# A nanobody against a Microcystis carrier domain

The nanobody covered a largely helical face of a carrier domain-containing protein from Microcystis, where leucine and tryptophan side chains lay among charged residues.

Target sequence: MTPQDPYRIKLNDLIREGISDPAIVLTADLHLEEDLGIDSLDKWELLARIEKEFNISLGWESLQKVDTVRSLYDIVSDALNNL

Starting nanobody: QVQLQESGGGLVQAGGSLRLSCAASGRGYKIDMTGWFRQAPGKEREFVAAIRWDSDRTNYADSVKGRFTISRDNAKNTVYLQMNSLKPEDTAVYYCAAEGEGYGRPPKFYWGQGTQVTVSS

Predicted starting complex, target first:
Amino acid sequence: MTPQDPYRIKLNDLIREGISDPAIVLTADLHLEEDLGIDSLDKWELLARIEKEFNISLGWESLQKVDTVRSLYDIVSDALNNL
Amino acid sequence: QVQLQESGGGLVQAGGSLRLSCAASGRGYKIDMTGWFRQAPGKEREFVAAIRWDSDRTNYADSVKGRFTISRDNAKNTVYLQMNSLKPEDTAVYYCAAEGEGYGRPPKFYWGQGTQVTVSS
Repeated sequence: MTPQDPYRIKLNDLIREGISDPAIVLTADLHLEEDLGIDSLDKWELLARIEKEFNISLGWESLQKVDTVRSLYDIVSDALNNL
Repeated sequence: QVQLQESGGGLVQAGGSLRLSCAASGRGYKIDMTGWFRQAPGKEREFVAAIRWDSDRTNYADSVKGRFTISRDNAKNTVYLQMNSLKPEDTAVYYCAAEGEGYGRPPKFYWGQGTQVTVSS
């Protein structure tokens, strides 16, 4: 995890709003569902908040490919680079 | 493949109500979640509400909480969006969406064709 990626700081804040255990240390290899308890319904809400916060479109067809914190970083980074 | 058909859109005055329906049909997938998105002219499509098919769990966008209610009728393979206290800002094309798992295939995301909701001031 690199703190020099400003979008990741904001993105981590959004991810933490969906986590029931605030003591979990976010790392890129954590699984959204198995490690963080973010199930499919929570993912829909999380992606909606991300789209609003960054004013981007994530292409909801890719939702099933978002399974780790890293994969979420990657899809958001790709969307930001295509603005 | 799954087909989603929206209905119930129309013109309504501010403060009014509409109820949208989304009927799912098709074979080869088990629908796990259904929800609603909307797209206003010149804006990106945004999340409105979702419900699981196997429980009463729901989520709503902040902008519609307290005004919209999502529900389902499993016998009819239909999801409803009850929209109350409508505002001109709710004017959009409303899309039904579903997420399902395929038999021997990766999970897939489906869209309906959309239904227009217009709220006049």

All structures and binding effects here were predicted by computation, and none is an experimental finding. Residues are numbered sequentially along each chain, without an antibody numbering scheme. Each step altered the incumbent, the best design up to that point, and was compared with it.

## The CDR2 side of the interface

For binding to the target, Ala50→Pro in CDR2 was predicted to be detrimental. The alanine had rested against target Trp44, and the variant could not be docked reliably. Proline removes a backbone NH and restricts the chain, which may have distorted this strand.

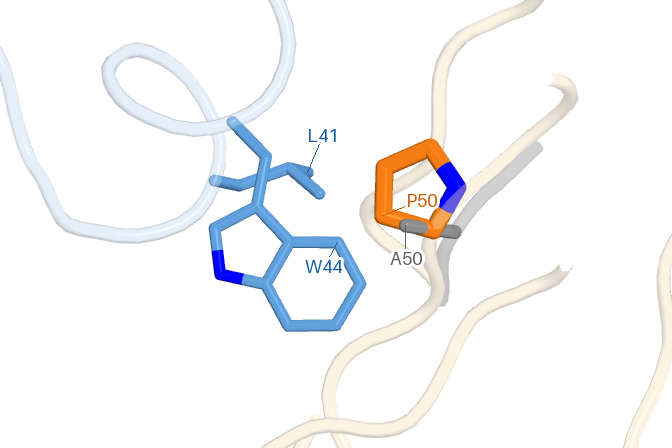
Ala50→Pro overlaid on the earlier pose near target Leu41 and Trp44, with the old side chain gray, the new one orange and target residues blue. Dashes in these pictures mark polar contacts in a single prediction; the description keeps to bonds found in a majority of the models.

The computed affinity conferred by Ala50→Leu with CDR3's Glu99→Asp trailed that of the incumbent. Both original residues had touched target Trp44, the glutamate also through a hydrogen bond. No dependable pose emerged. Leucine may have crowded the indole, or the shorter aspartate may have fallen short of it.

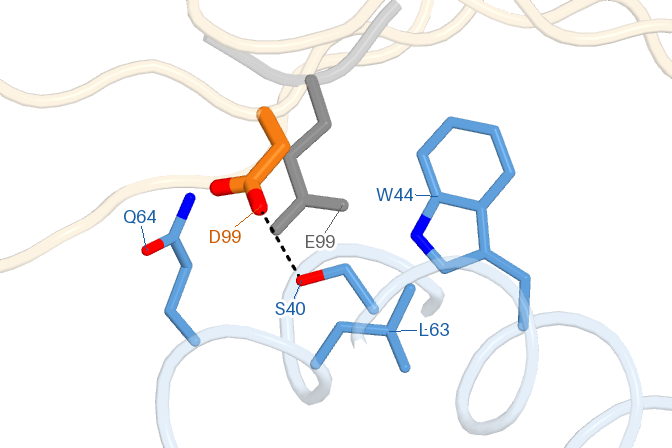
Glu99→Asp with target Ser40, Trp44, Leu63 and Gln64.

Next came Thr58→Pro in CDR2, which hurt predicted binding. The threonine had only grazed target Leu41, yet the variant's placement was uncertain. So marginal a contact suggested that the cost lay in backbone geometry.

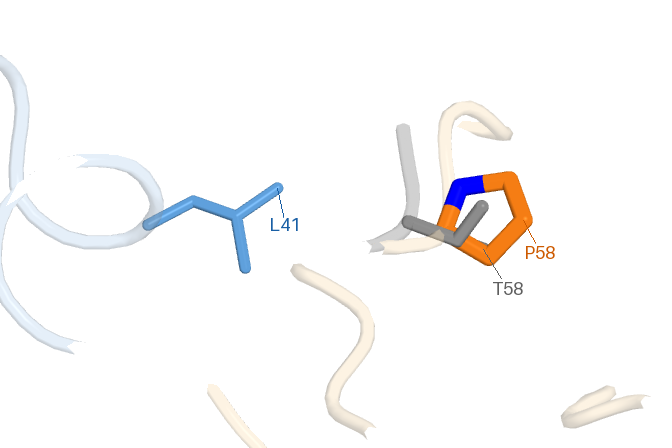
Thr58→Pro overlaid on the earlier pose beside target Leu41.

When Asn59→Thr was introduced in CDR2, the modelled complex was far tighter, and this design became the incumbent. Threonine kept asparagine's packing on target Leu41 and Glu45 and its hydrogen bond to Glu45, but lost the bond to the Leu41 backbone. Binder Trp111 gained a hydrogen bond to target Glu61. A methyl and a hydroxyl plausibly suited a site between a leucine and an acid, though the contacts did not fully explain so large a gain.

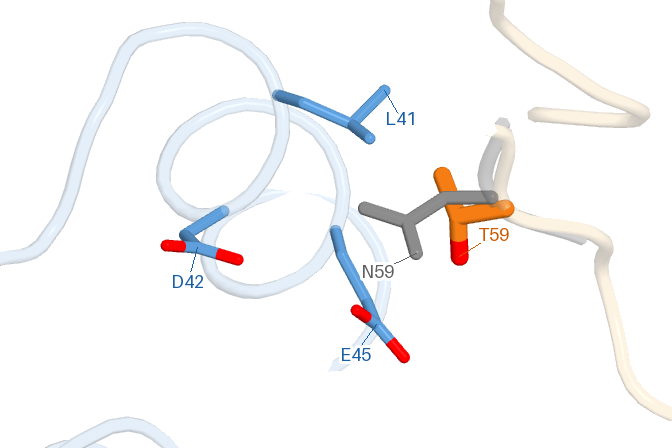
Asn59→Thr with target Leu41, Asp42 and Glu45.

As far as predicted binding went, Arg57→Phe in CDR2 was strongly detrimental. The arginine had formed salt bridges with target Asp39 and Asp42 while lying against Leu41. Phenylalanine offered nothing to those acids, which probably explained why no convincing complex was found.

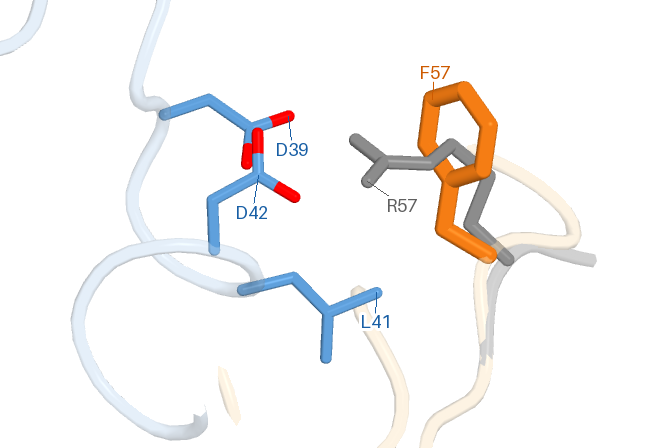
Arg57→Phe overlaid on the earlier pose near target Asp39, Leu41 and Asp42.

## Around target Trp44 and Ser40

For modelled binding, Ala50→Ser was severely detrimental. Alanine's contact with target Trp44 gave way to an unresolved pose. Serine is barely larger, so the likely problem was a polar hydroxyl where a methyl had met the ring.

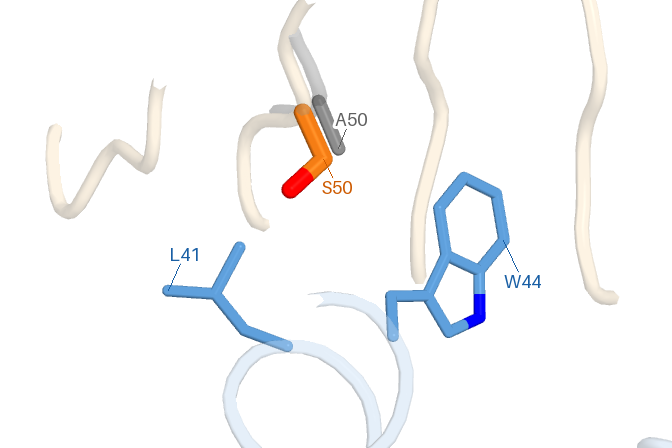
Ala50→Ser with target Leu41 and Trp44.

The affinity predicted for Arg57→Thr with Glu99→Phe fell far below the incumbent's. Arg57 had paired with target Asp39 and Asp42, while Glu99 had hydrogen-bonded to target Trp44 and touched Leu63. The variant had no trustworthy placement. Both changes removed a charged group with a partner on the target, and their costs could not be separated.

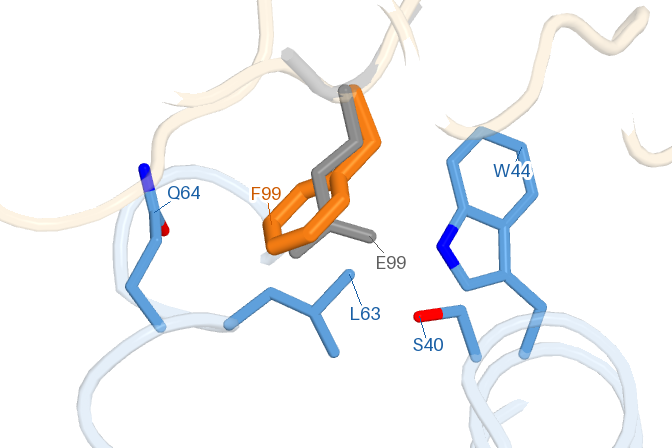
Glu99→Phe overlaid on the earlier pose near target Ser40, Trp44, Leu63 and Gln64.

Then came Gly35→Phe in CDR1, which badly hurt computed binding. Glycine had just brushed target Trp44, and with phenylalanine the docking became unreliable. The absence of a side chain had probably left room that the indole needed.

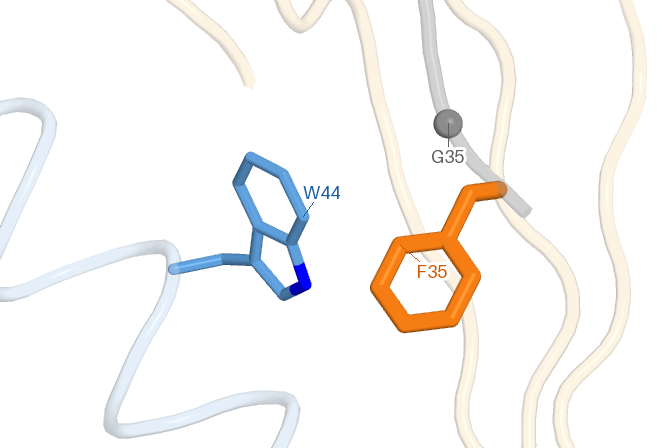
Gly35→Phe with target Trp44.

When Met33→Thr was introduced in CDR1, the predicted complex was tighter, and the change was kept. Threonine preserved methionine's packing on target Ser40, Leu41 and Trp44, and added hydrogen bonds to Ser40 and the Leu41 backbone. Its short, polar side chain apparently suited these exposed polar groups.

Elsewhere, binder Phe47 reached target Trp44, and binder Asp62 and Glu99 formed salt bridges with target Lys52 and Lys43, respectively. Binder Lys65 no longer sat near the like charge of target Arg49. Binder Pro107 lost its packing on target Gln64, and binder Trp111 its hydrogen bond to target Glu61.

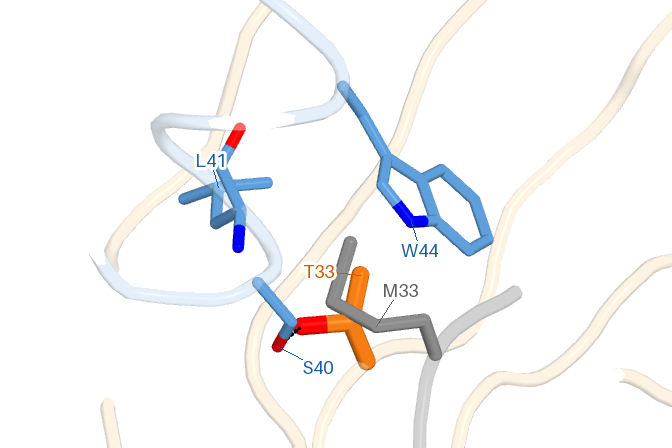
Met33→Thr with target Ser40, Leu41 and Trp44.

As far as modelled binding went, Ala50→Phe with Glu99→Thr was highly detrimental, and left the pose in doubt. A ring in place of alanine may have collided with target Trp44. Threonine, meanwhile, could not reproduce glutamate's salt bridge to target Lys43 and was probably too short for its hydrogen bond to Trp44. Either could have accounted for the loss.

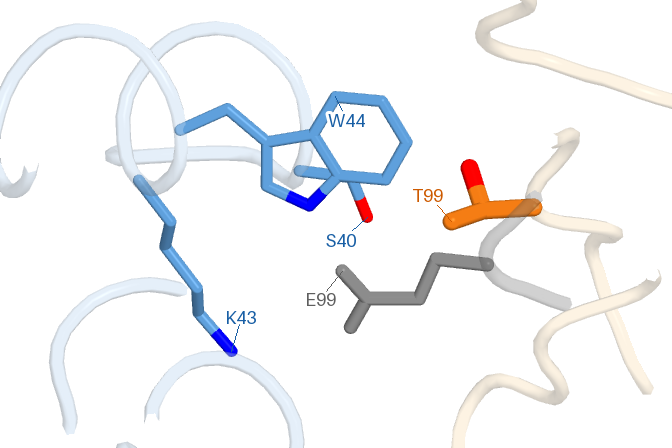
Glu99→Thr with target Ser40, Lys43 and Trp44.

## CDR3 and the neighbouring contacts

For binding to the target, Pro107→Ile with Phe109→Trp, both in CDR3, was predicted to be beneficial, and both were carried forward. Proline had scarcely touched target Gln64, and isoleucine made no lasting contact. Phe109 had lain against target Trp44 and Leu63, whereas Trp109 met Trp44 and Trp60. The larger ring may have spanned the target's tryptophans better, although an effect of Ile107 on loop shape could not be excluded.

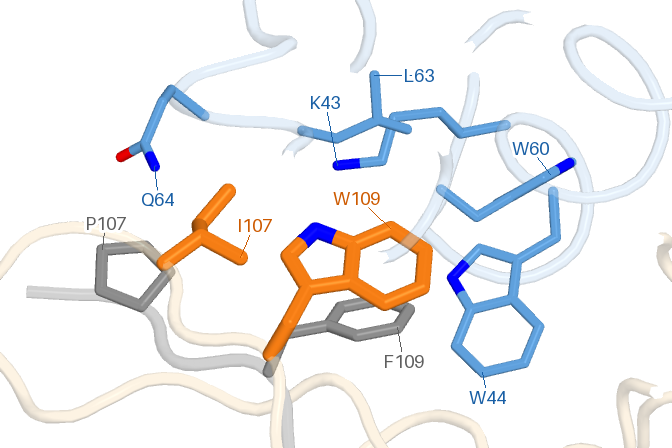
Phe109→Trp and Pro107→Ile with target Lys43, Trp44, Trp60, Leu63 and Gln64.

The expected affinity conferred by Ala98→Trp in CDR3 trailed that of the incumbent. Alanine had been at the very edge of target Trp44, and tryptophan found no persistent partner. The added bulk may have disturbed the base of the loop, but the contacts did not show a cause.

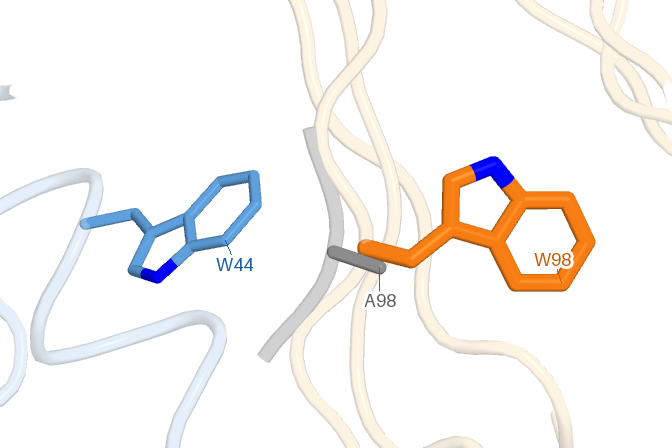
Ala98→Trp with target Trp44.

Back in CDR2, Thr59→Asp greatly hurt predicted binding. Threonine had packed on target Leu41 and hydrogen-bonded to Glu45, whereas the aspartate variant could not be placed with confidence. Repulsion from Glu45 was the likely reason, since the neutral asparagine and threonine had both bonded to it.

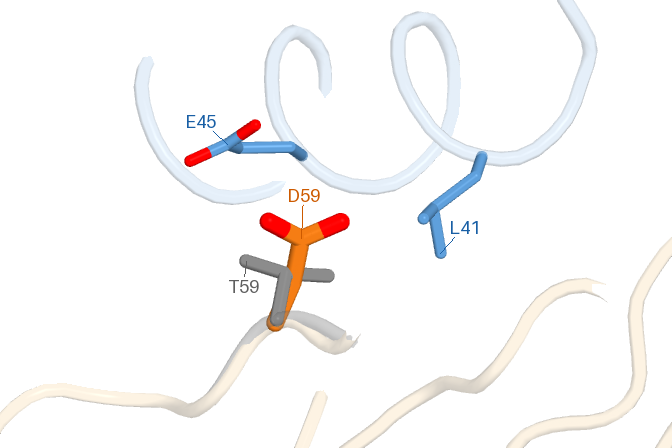
Thr59→Asp overlaid on the earlier pose near target Leu41 and Glu45.

When Pro106→Ala and Ile107→Val were introduced in CDR3, the modelled complex was essentially no different, and the incumbent stayed. Neither position held on to the target before or after, consistent with a stretch of loop that tolerated modest changes.

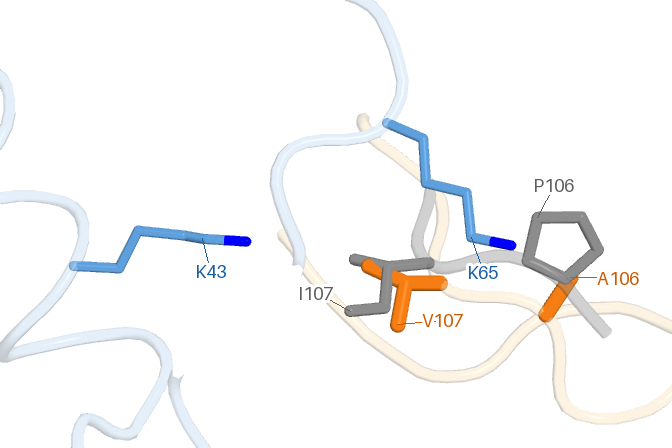
Ile107→Val and Pro106→Ala with target Lys43 and Lys65.

As far as computed binding went, Thr58→Ser with Trp109→Phe was detrimental. Serine, like threonine, only skimmed target Leu41. Phenylalanine kept target Trp44 but exchanged Trp60 for Leu63. Binder Arg45 and Trp111 lost their packing on target Glu61, although binder Glu44 also escaped that residue's like charge. This again pointed toward tryptophan at binder position 109, without isolating it.

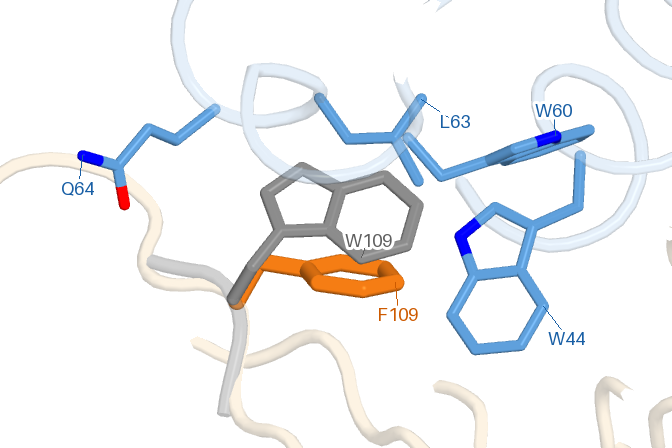
Trp109→Phe with target Trp44, Trp60, Leu63 and Gln64.

## The acidic patch at target Asp39 and Asp42

For predicted binding, Arg57→Val was sharply detrimental, and no credible pose was obtained. Valine had neither the reach nor the charge to replace arginine's salt bridges with target Asp39 and Asp42. As with phenylalanine, hydrophobicity near target Leu41 seemed a poor substitute.

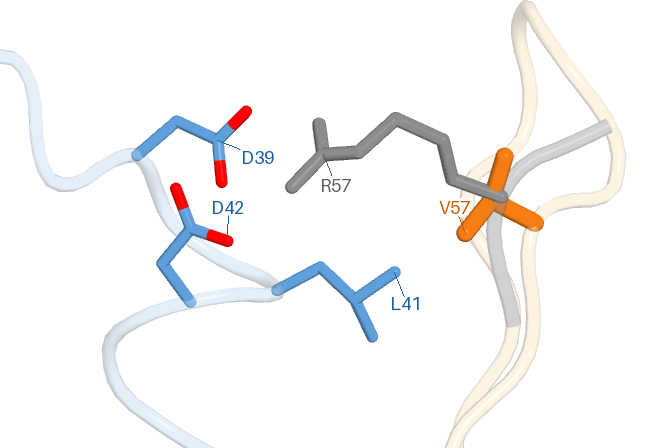
Arg57→Val with target Asp39, Leu41 and Asp42.

The modelled affinity conferred by Ala50→Pro with Arg52→Asn, both in CDR2, lagged far behind the incumbent's. Proline still touched target Trp44. Asparagine retained arginine's contact with target Leu41 but lost its salt bridge to Asp39 and hydrogen bond to Ser40. Binder Thr59 let go of target Leu41 and lost its bond to Glu45, and binder Asp32 came near the like charge of target Glu33. New packing by binder Glu99 and Trp109 did not compensate. Since proline alone had been unfavorable earlier, the loss could not be assigned solely to the missing arginine.

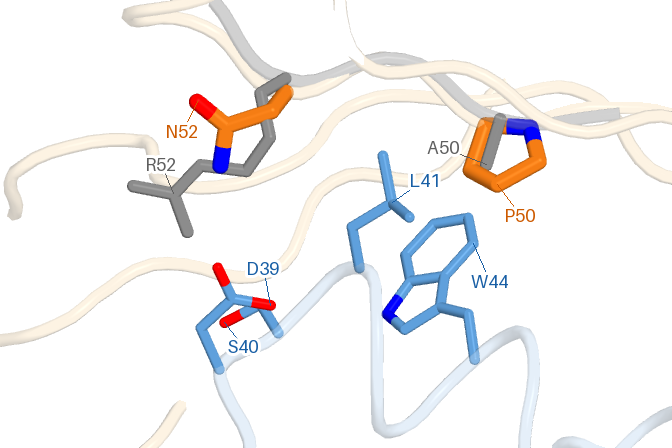
Arg52→Asn and Ala50→Pro with target Asp39, Ser40, Leu41 and Trp44.

## The interface as a whole

The best design combined Met33→Thr, Asn59→Thr, Pro107→Ile and Phe109→Trp. It had a confidently modelled interface and was predicted to bind far better than the starting nanobody.

Final nanobody: QVQLQESGGGLVQAGGSLRLSCAASGRGYKIDTTGWFRQAPGKEREFVAAIRWDSDRTTYADSVKGRFTISRDNAKNTVYLQMNSLKPEDTAVYYCAAEGEGYGRPIKWYWGQGTQVTVSS

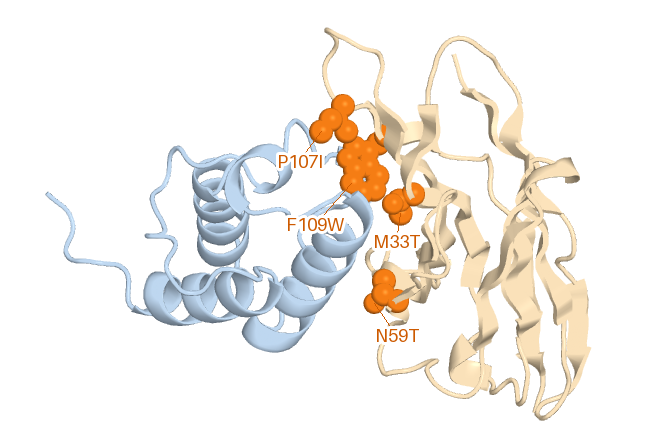
The final complex, with the target pale blue, the binder pale orange and side chains that differ from the start as orange spheres.

The predictions favored enclosing target Trp44 and Trp60 with binder aromatics: Phe37, Phe47, Trp111 and, on the evidence of paired changes, Trp109. Beside that cluster they favored leaving room, with glycine at binder position 35 and alanine at 50 and 98. Around target Leu41, they preferred threonines at binder positions 33 and 59, which could both pack and hydrogen-bond.

They also favored matched charges, with binder Arg57 facing target Asp39 and Asp42. Binder Arg52 against target Asp39, and binder Glu99 against target Lys43 and Trp44, looked worth keeping, though neither was changed alone. Binder positions 106 and 107 appeared more forgiving. The predictions argued against an uncharged residue at binder position 57, an acid at 59, proline at 50 or 58, a hydroxyl at 50, and added bulk at 35 or 98.